# Editing an antibody Fv against a protocadherin-15 cadherin domain

The surface this Fv covered on human protocadherin-15 was a short stretch of strand with exposed leucine and phenylalanine side chains, bordered by loops carrying polar and charged residues. The structures and binding effects described here were all computed, and none were measured.

Target sequence: PATIVAIDEESRNGTILVDNMLIKGTAGGPDPTIELSLKDNVDYWVLMDPVKQMLFLNSTGRVLDRDPPMNIHSIVVQVQCINKKVGTIIYHEVRIVVRDRNDNSPTF

Starting Fv: VH: EVQLVQSGPELKKPGASVKVSCKASGYTFTSYKINWVRQAPGQGLEWMGWIKTDTGEPTYADDFKGRFVFSLDTSVSTAYLQISSLKAEDTAVYYCERDNGHDNWGQGTLVTVSS VL: DIQVTQSPSSLSASVGDRVTITCITSTDIPPFLNWYQQKPGKVPKLLISGTHYLWPGVPSRFSGSGSGTDFTLTISSLQPEDVATYYCLQLPTSRLTFGQGTKVEIK

The predicted pose of the binder on its target:
């Protein structure tokens, strides 16, 4: 099943997208039972901490923007989970919907 | 292809000023901040701050609040570092870097300050 | 204020040795930590992005790991061309912080 989260455009770098993916098993560290990785992570907009099972917005050095030239209205990534014991592979889709930021920019 | 091309080396006397340029190409200049990084001879890398290229708003690391000024000319996709009242300890290589966690560094500009 | 402590400051190892370089952050951070290699007179070169991601074109003997406050760069089998200074870079939302650097030499 897909995880759907919403985030405003221009959100801060490091904004938490998913606080816990709740995937069964332990990834990373000295004795992992699963291996987690991101697939289809276009332009590296998502950063994963596999130990904590967290996803973060990676807007390092740039601003997430719905408007041209970026035109980013959503970000979709696949979290690949490999069971290290049996080798089965499961994909969890994460969809990030980018909302238009309602701000009070000065008009002149 | 993303490129950051910096101005050539500078030899200056104490008390003078210098302006280092960093011309960007291969991407939308105003979509990415520009970092400035200093490396004194034989020393490590030291973050000086960044400038938002869409607004021109600079952020300076604490040790660089004062004589160091970041600026832009977006019409030519260029960022500038100006250092006033130069001191011998300002002798260093100065790098510009486009900060997105990728490998986009200028080639560095050596500024030498000697009496 | 986030502090980054990189260790060791220098090391000397034989070709083929496993080399480990560590960066410790003063607070728990998202894994926004990059590793760079710098040879004398050259610009820094990205090796590992976002703690874990081997940058394209970088030899597979390089790897990164970590979570929380403890981050490592590992060279599984040191080669002569790996003689360089290595830096971690923490990419927080409000500032960037380099580690102090680790000079790697061949015995």
């Amino acid at each position: 099943p897909a995880t759907i989260v919403a985030i405003d455009e221009e959100s801060r770098n490091g904004t938490i997208l998913v606080d816990n993916m709740l995937i069964k098993g332990t990834a990373g560290g000295p004795d992992p039972t699963i291996e987690l990785s991101l697939k289809d992570n276009v332009d590296y907009w998502v950063l994963m901490d596999p130990v904590k099972q967290m996803l973060f917005l990676n807007s390092t050095g740039r601003v997430l923007d719905r408007d041209p030239p970026m035109n980013i209205h959503s970000i979709v990534v696949q979290v690949q989970c490999i069971n290290k014991k049996v080798g089965t592979i499961i994909y969890h889709e994460v969809r990030i919907v980018v909302r238009d930021r309602n701000d009070n920019s000065p008009t002149f | 292809e993303v490129q950051l091309v910096q101005s050539g080396p500078e030899l200056k006397k104490p008390g003078a000023s210098v302006k280092v340029s960093c011309k960007a190409s291969g991407y939308t200049f105003t979509s990415y901040k520009i970092n400035w990084v200093r490396q004194a001879p034989g020393q490590g890398l030291e973050w000086m701050g960044w400038i938002k290229t869409d607004t021109g708003e600079p952020t300076y690391a604490d040790d660089f609040k004062g004589r160091f000024v970041f600026s832009l000319d977006t019409s030519v996709s260029t960022a500038y570092l100006q250092i006033s009242s130069l001191k011998a300890e300002d002798t260093a290589v100065y790098y510009c870097e486009r900060d997105n966690g990728h490998d986009n560094w200028g080639q560095g500009t050596l500024v030498t300050v000697s009496s | 204020d986030i502090q980054v402590t990189q260790s060791p400051s220098s090391l000397s190892a034989s070709v083929g040795d496993r080399v480990t370089i560590t960066c410790i952050t003063s607070t728990d951070i998202p894994p926004f930590l990059n590793w760079y290699q710098q040879k004398p007179g050259k610009v820094p070169k990205l090796l590992i992005s976002g703690t874990h991601y081997l940058w394209p074109g970088v030899p597979s003997r390089f790897s990164g790991s970590g979570s929380g406050t403890d981050f490592t760069l590992t060279i599984s089998s040191l080669q002569p061309e790996d003689v360089a200074t290595y830096y971690c870079l923490q990419l927080p939302t409000s500032r960037l912080t380099f580690g102090q650097g680790t000079k790697v030499e061949i015995k």

H: and L: mark the binder's heavy and light chains, and residues without a prefix belong to the target. Numbering runs sequentially along each chain, not by an antibody scheme. Each trial was built on, and compared with, the best design so far, called the reference.

## Trial 1: H:K33->N

Swapped into the reference, H:K33->N sharply impaired predicted binding. The CDR-H1 lysine had rested against G61 and formed a backbone-to-backbone hydrogen bond with it. Asparagine can offer the same backbone groups, but the variant had no reliable pose, so the contacts could not explain the drop.

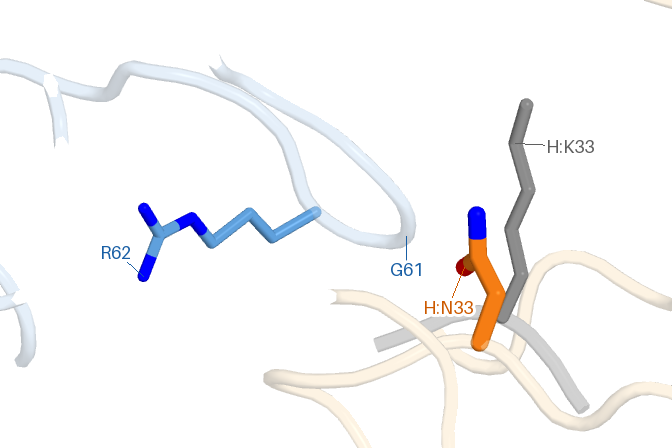
H:K33->N near G61 and R62, overlaid on the earlier design's pose, with the old side chain gray, the new one orange and target residues blue. Dashes in these pictures mark polar contacts in a single prediction; the description keeps to bonds found in a majority of the models.

## Trial 2: L:P30->I/L:P92->F

For L:P30->I/L:P92->F, the model expected binding to rise. In CDR-L1, isoleucine kept the proline's contact with F56 and also reached G14. In CDR-L3, L:P92 had made no stable contact, whereas L:F92 formed a backbone hydrogen bond to N13. L:L91 gained one to T60, while L:T93 lost its contact with N13.

Replacing proline frees a backbone NH and changes the shapes a loop can adopt, which may have helped, though neither edit was tested alone. The pair was carried into the reference.

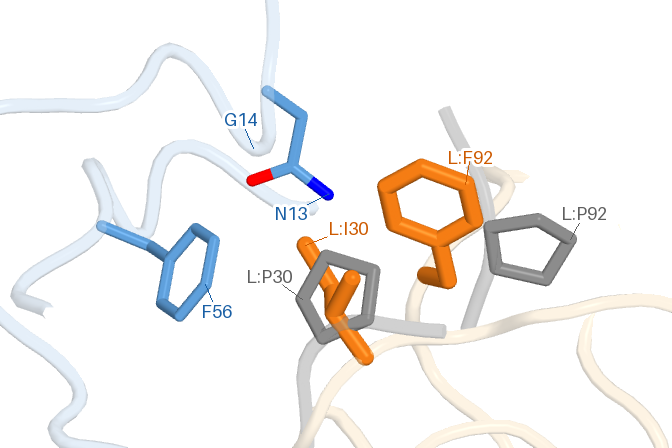
L:P30->I/L:P92->F with target residues N13, G14 and F56.

## Trial 3: L:F32->E

With L:F32->E, the binder was predicted to hold the target far less firmly. This CDR-L1 ring had nestled among N13, G14, L47, F56 and N58, and with glutamate no dependable pose emerged. The likely cost was losing the ring's packing and putting a charge against greasy L47 and F56.

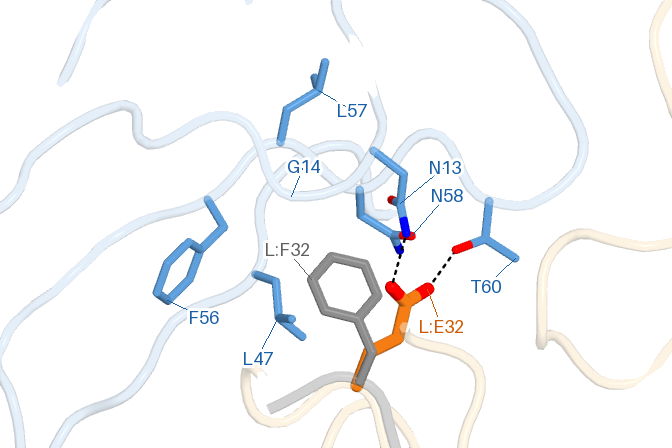
L:F32->E amid N13, G14, L47, F56 and N58.

## Trial 4: H:Y32->G/L:F32->K

Once the binder took on H:Y32->G/L:F32->K, its predicted engagement was severely impaired. The pose became too uncertain to read. Glycine removed the CDR-H1 ring that had leaned on R62, and lysine placed the opposite charge where glutamate had just been tried. That fitted a need for a nonpolar residue at L:32, although the heavy-chain edit could have contributed.

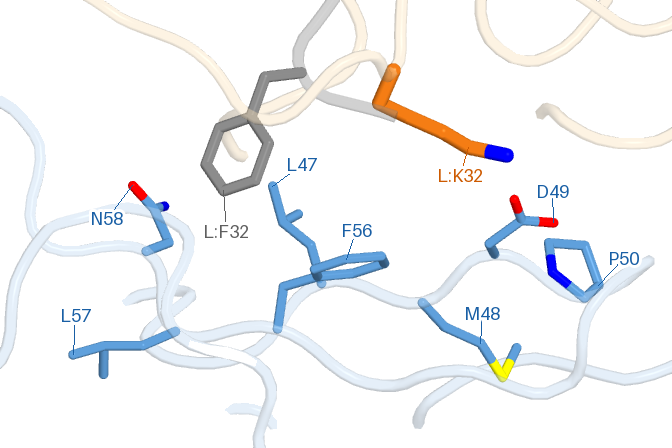
L:F32->K near L47, F56 and N58.

## Trial 5: H:T28->Y/L:W55->F

H:T28->Y/L:W55->F, placed in the reference, shifted predicted binding unfavorably. H:28 in CDR-H1 still touched P69, and L:55 in CDR-L2 still touched Y44. One side chain grew and the other shrank, but the unchanged partners gave no explanation for the decline.

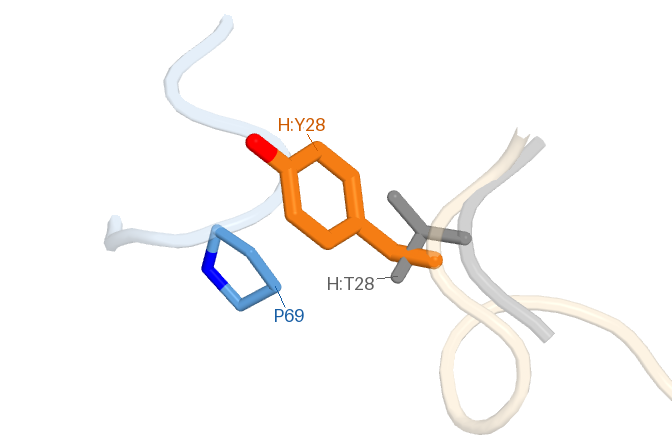
H:T28->Y beside P69.

## Trial 6: H:S31->R/H:K33->N/L:H52->Y/L:Y53->S

The sequence containing H:S31->R/H:K33->N/L:H52->Y/L:Y53->S was modelled to bind more tightly. H:S31 had only grazed the target, while arginine formed a salt bridge with D43. H:N33 hydrogen-bonded to the G61 backbone. In CDR-L2, tyrosine extended the histidine's contact with P50 across D49 and V51, while L:S53 gave up packing against Y44.

H:Y32 switched from R62 to D43 and Y44, hydrogen-bonding to D43. H:T28 lost P69, and H:H102 lost its bond to the D43 backbone. No single edit could be credited, but the asparagine that had fared so badly alone was evidently acceptable in this company. All four edits entered the reference.

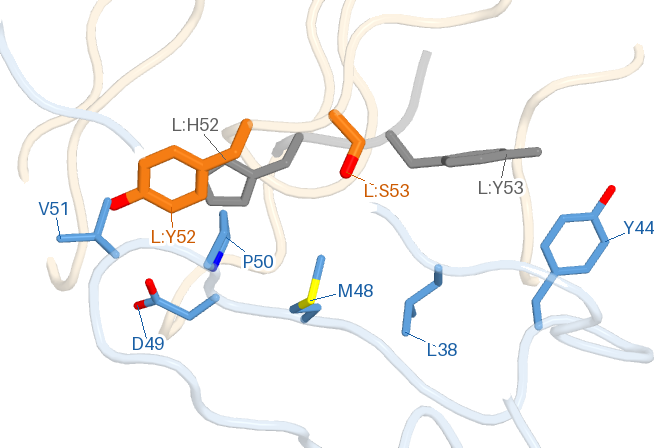
L:H52->Y/L:Y53->S with Y44, D49, P50 and V51.

## Trial 7: H:R31->H/L:Y52->M

Introducing H:R31->H/L:Y52->M greatly weakened computed binding. The model could not place the variant with confidence. Histidine is shorter than arginine and mostly neutral, making it a poor salt-bridge partner for D43, and methionine lacks the flat face that had covered D49, P50 and V51. Either loss could have mattered.

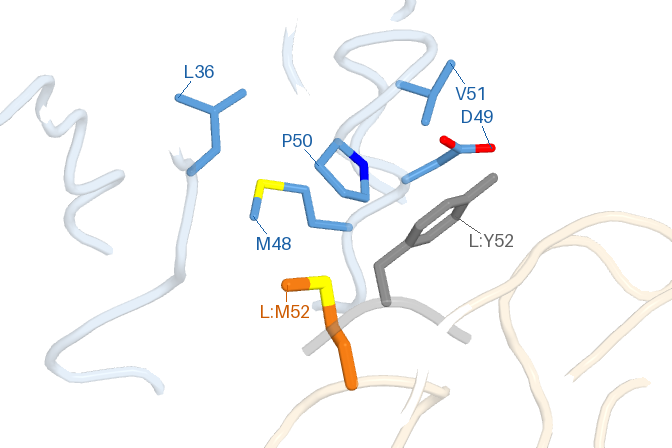
L:Y52->M near D49, P50 and V51.

## Trial 8: H:W50->S/L:Y52->K

For H:W50->S/L:Y52->K, the model expected binding to fall steeply. The CDR-H2 tryptophan had only brushed G61, and serine made no lasting contact. L:K52 touched just P50, forming no salt bridge with nearby D49.

H:R31 and H:Y32 also let go of D43, settling against M70 and R62 respectively, while H:N33 gained a backbone-to-backbone bond with G61. Losing the tryptophan's bulk may have disturbed the neighboring loops, but its effect could not be separated from the lysine's.

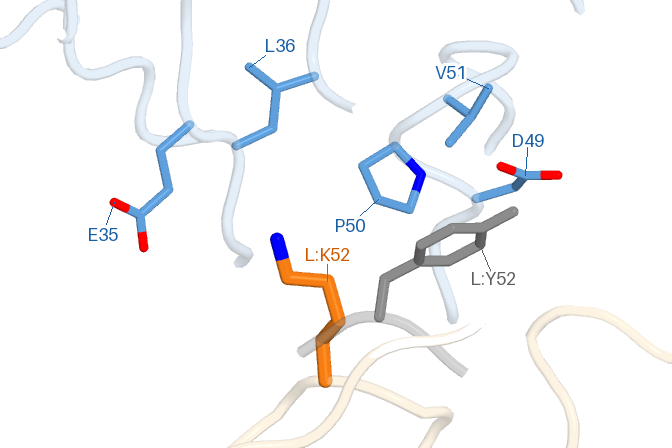
L:Y52->K with E35, D49, P50 and V51.

## Trial 9: H:K52->R/L:I30->D/L:W55->H/L:F92->G

With H:K52->R/L:I30->D/L:W55->H/L:F92->G, the predicted hold on the target was much weaker. The Fv adopted a different pose. L:D30 lay against K24 instead of F56, and L:G92 made a backbone bond to N83 instead of N13 and T60. H:R52 in CDR-H2 lacked the lysine's bond to the G61 backbone, and L:H55 lost the tryptophan's faint touch on Y44. A charge facing F56 and a more flexible CDR-L3 were plausible reasons for the move.

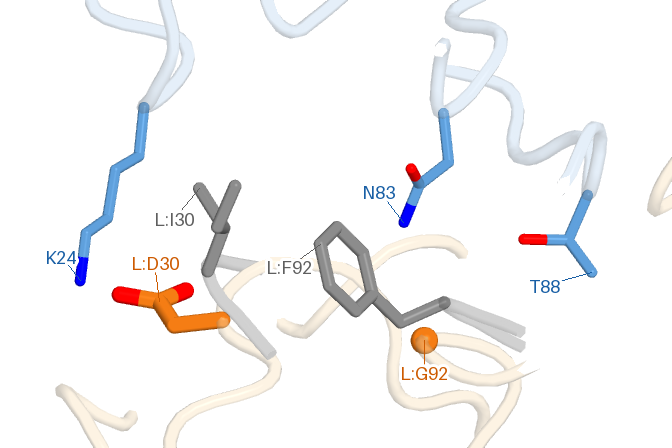
L:F92->G and L:I30->D near K24, N83 and T88, with the old binder overlaid on the new pose.

## Trial 10: H:Y32->R/H:D103->I/L:P31->W/L:Y52->H

After H:Y32->R/H:D103->I/L:P31->W/L:Y52->H, modelled engagement was badly impaired. No credible pose remained. The edits removed the tyrosine bonded to D43 and the CDR-H3 aspartate bonded to Y44, put a bulky ring where proline had fitted against L47 and F56, and restored the smaller histidine beside P50. With so much of the interface altered, no one cause stood out.

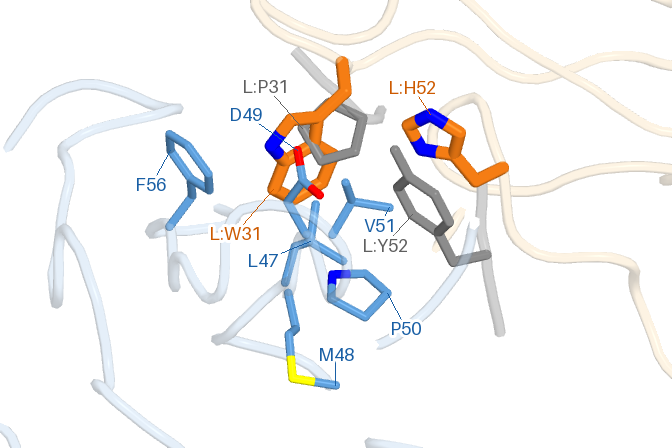
L:P31->W/L:Y52->H with L47, D49, P50, V51 and F56.

## Trial 11: H:G101->T/L:P31->K/L:G50->F/L:S94->L

H:G101->T/L:P31->K/L:G50->F/L:S94->L shifted predicted binding strongly for the worse. The variant's placement was unreliable. H:G101 had lain lightly against Y44, L:G50 against L47 and M48, and L:S94 against T60 and G61. Larger side chains may have crowded these spots or strained loops that relied on glycine, while L:K31 brought a charge to L47 and F56.

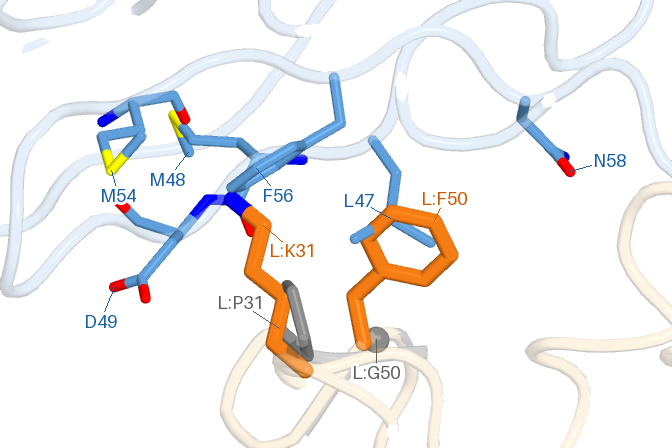
L:G50->F/L:P31->K near L47, M48 and F56, overlaid on the earlier design's pose.

## Trial 12: H:K52->R

The sequence containing H:K52->R was predicted to bind about as tightly as the reference. Arginine lost the lysine's hydrogen bond to the G61 backbone and found no steady replacement, so that bond appeared dispensable. This also pointed to the other edits as the main trouble in trial 9. The reference kept lysine.

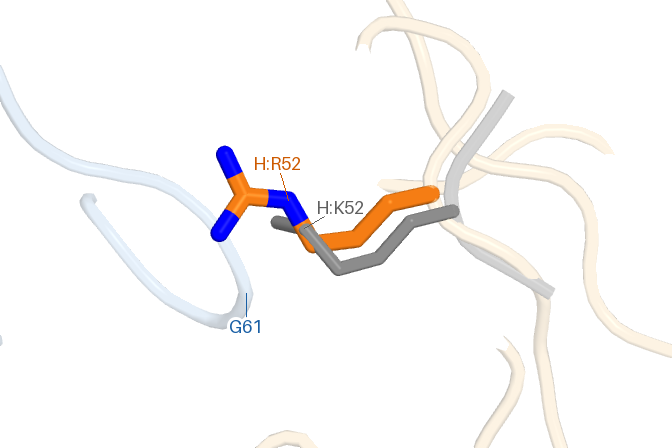
H:K52->R beside G61.

## Trial 13: L:P31->D/L:F92->G

Swapping in L:P31->D/L:F92->G markedly reduced predicted binding. There was no trustworthy pose. Aspartate replaced the proline packed against L47 and F56, and glycine replaced the residue whose backbone had bonded to N13 and T60. Glycine can make such bonds, but may have left the loop too mobile. Both positions had featured in earlier large losses, always alongside other edits.

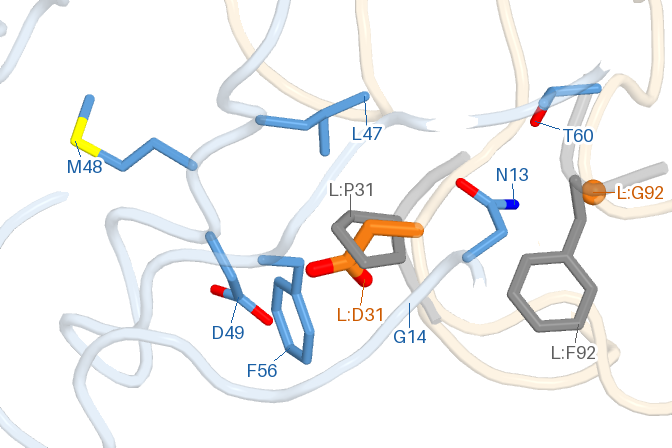
L:P31->D/L:F92->G near N13, L47, F56 and T60, overlaid on the earlier design's pose.

## Trial 14: H:Y32->R/H:D103->E/L:F92->Y/L:T93->L

For H:Y32->R/H:D103->E/L:F92->Y/L:T93->L, the model expected binding to fall. H:R32 formed a salt bridge with D43, but lost the tyrosine's packing on Y44 and sat close to positively charged R62. The longer H:E103 no longer hydrogen-bonded to Y44. L:Y92 kept the backbone bond to N13 but not T60, and L:93 still only skimmed T60.

H:D99 gained a salt bridge with R62, and H:H102 and L:W55 packed against Y44, while H:N100 lost N58 and R62. The new charge pairs apparently did not repay the lost hydrogen bonds and likely repulsion.

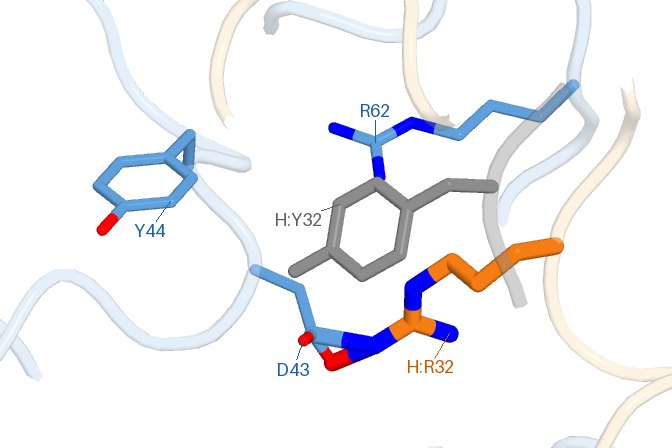
H:Y32->R with D43, Y44 and R62.

## Trial 15: L:L91->I

With L:L91->I, the binder was predicted to hold the target more firmly. The backbone bond to T60 persisted, so the contacts did not account for the gain. Isoleucine branches closer to the backbone and may have steadied CDR-L3. This variant became the reference.

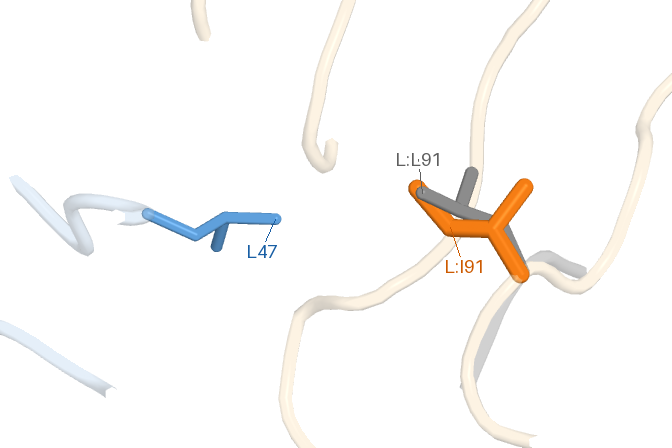
L:L91->I near L47.

## Trial 16: L:Y52->F

When the binder took on L:Y52->F, its predicted engagement was essentially preserved. Phenylalanine covered D49, P50 and V51 as tyrosine had, suggesting that the ring did the work and the hydroxyl added little. The reference kept tyrosine.

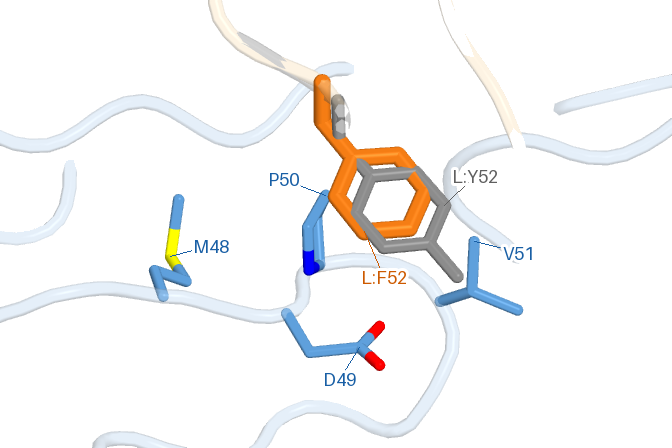
L:Y52->F against D49, P50 and V51.

## The resulting design and what the target wanted

The best design came from trial 15 and carried H:S31->R/H:K33->N/L:P30->I/L:H52->Y/L:Y53->S/L:L91->I/L:P92->F. It was predicted to bind far better than the start, with a confidently modelled interface.

Final Fv: VH: EVQLVQSGPELKKPGASVKVSCKASGYTFTRYNINWVRQAPGQGLEWMGWIKTDTGEPTYADDFKGRFVFSLDTSVSTAYLQISSLKAEDTAVYYCERDNGHDNWGQGTLVTVSS VL: DIQVTQSPSSLSASVGDRVTITCITSTDIIPFLNWYQQKPGKVPKLLISGTYSLWPGVPSRFSGSGSGTDFTLTISSLQPEDVATYYCLQIFTSRLTFGQGTKVEIK

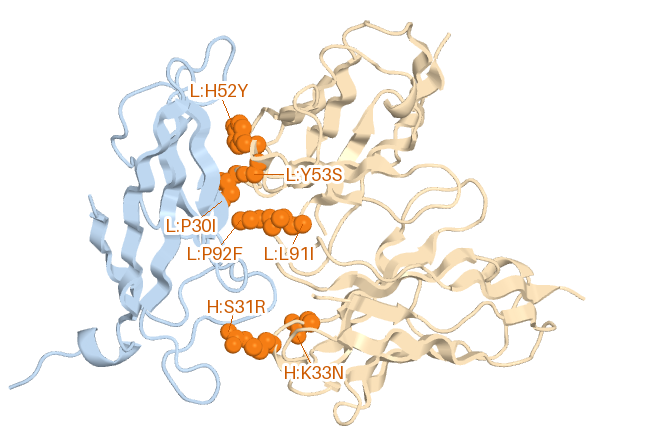
The whole final complex, with the target pale blue, the binder pale orange and side chains differing from the start as orange spheres.

The predictions favored nonpolar cover over L47 and F56, supplied by L:I30, L:P31 and L:F32, and a tyrosine or phenylalanine ring at L:52 across D49, P50 and V51. In CDR-L3 they favored L:I91 and L:F92, with backbone bonds to T60 and, from L:F92, to N13.

The heavy chain's favored contacts were more polar. H:R31 and H:Y32 engaged D43, H:R98 and H:D103 hydrogen-bonded to Y44, H:N100 bonded to N58 and T60, and H:N33 bonded to the G61 backbone, though that asparagine was accepted only with accompanying edits.

The clearest thing to avoid was swapping the L:F32 ring for a charge. On evidence from combined edits only, the predictions also disfavored charges at L:30 and L:31, bulk at L:31, nonaromatic residues at L:52, glycine at L:92 and arginine at H:32 beside R62.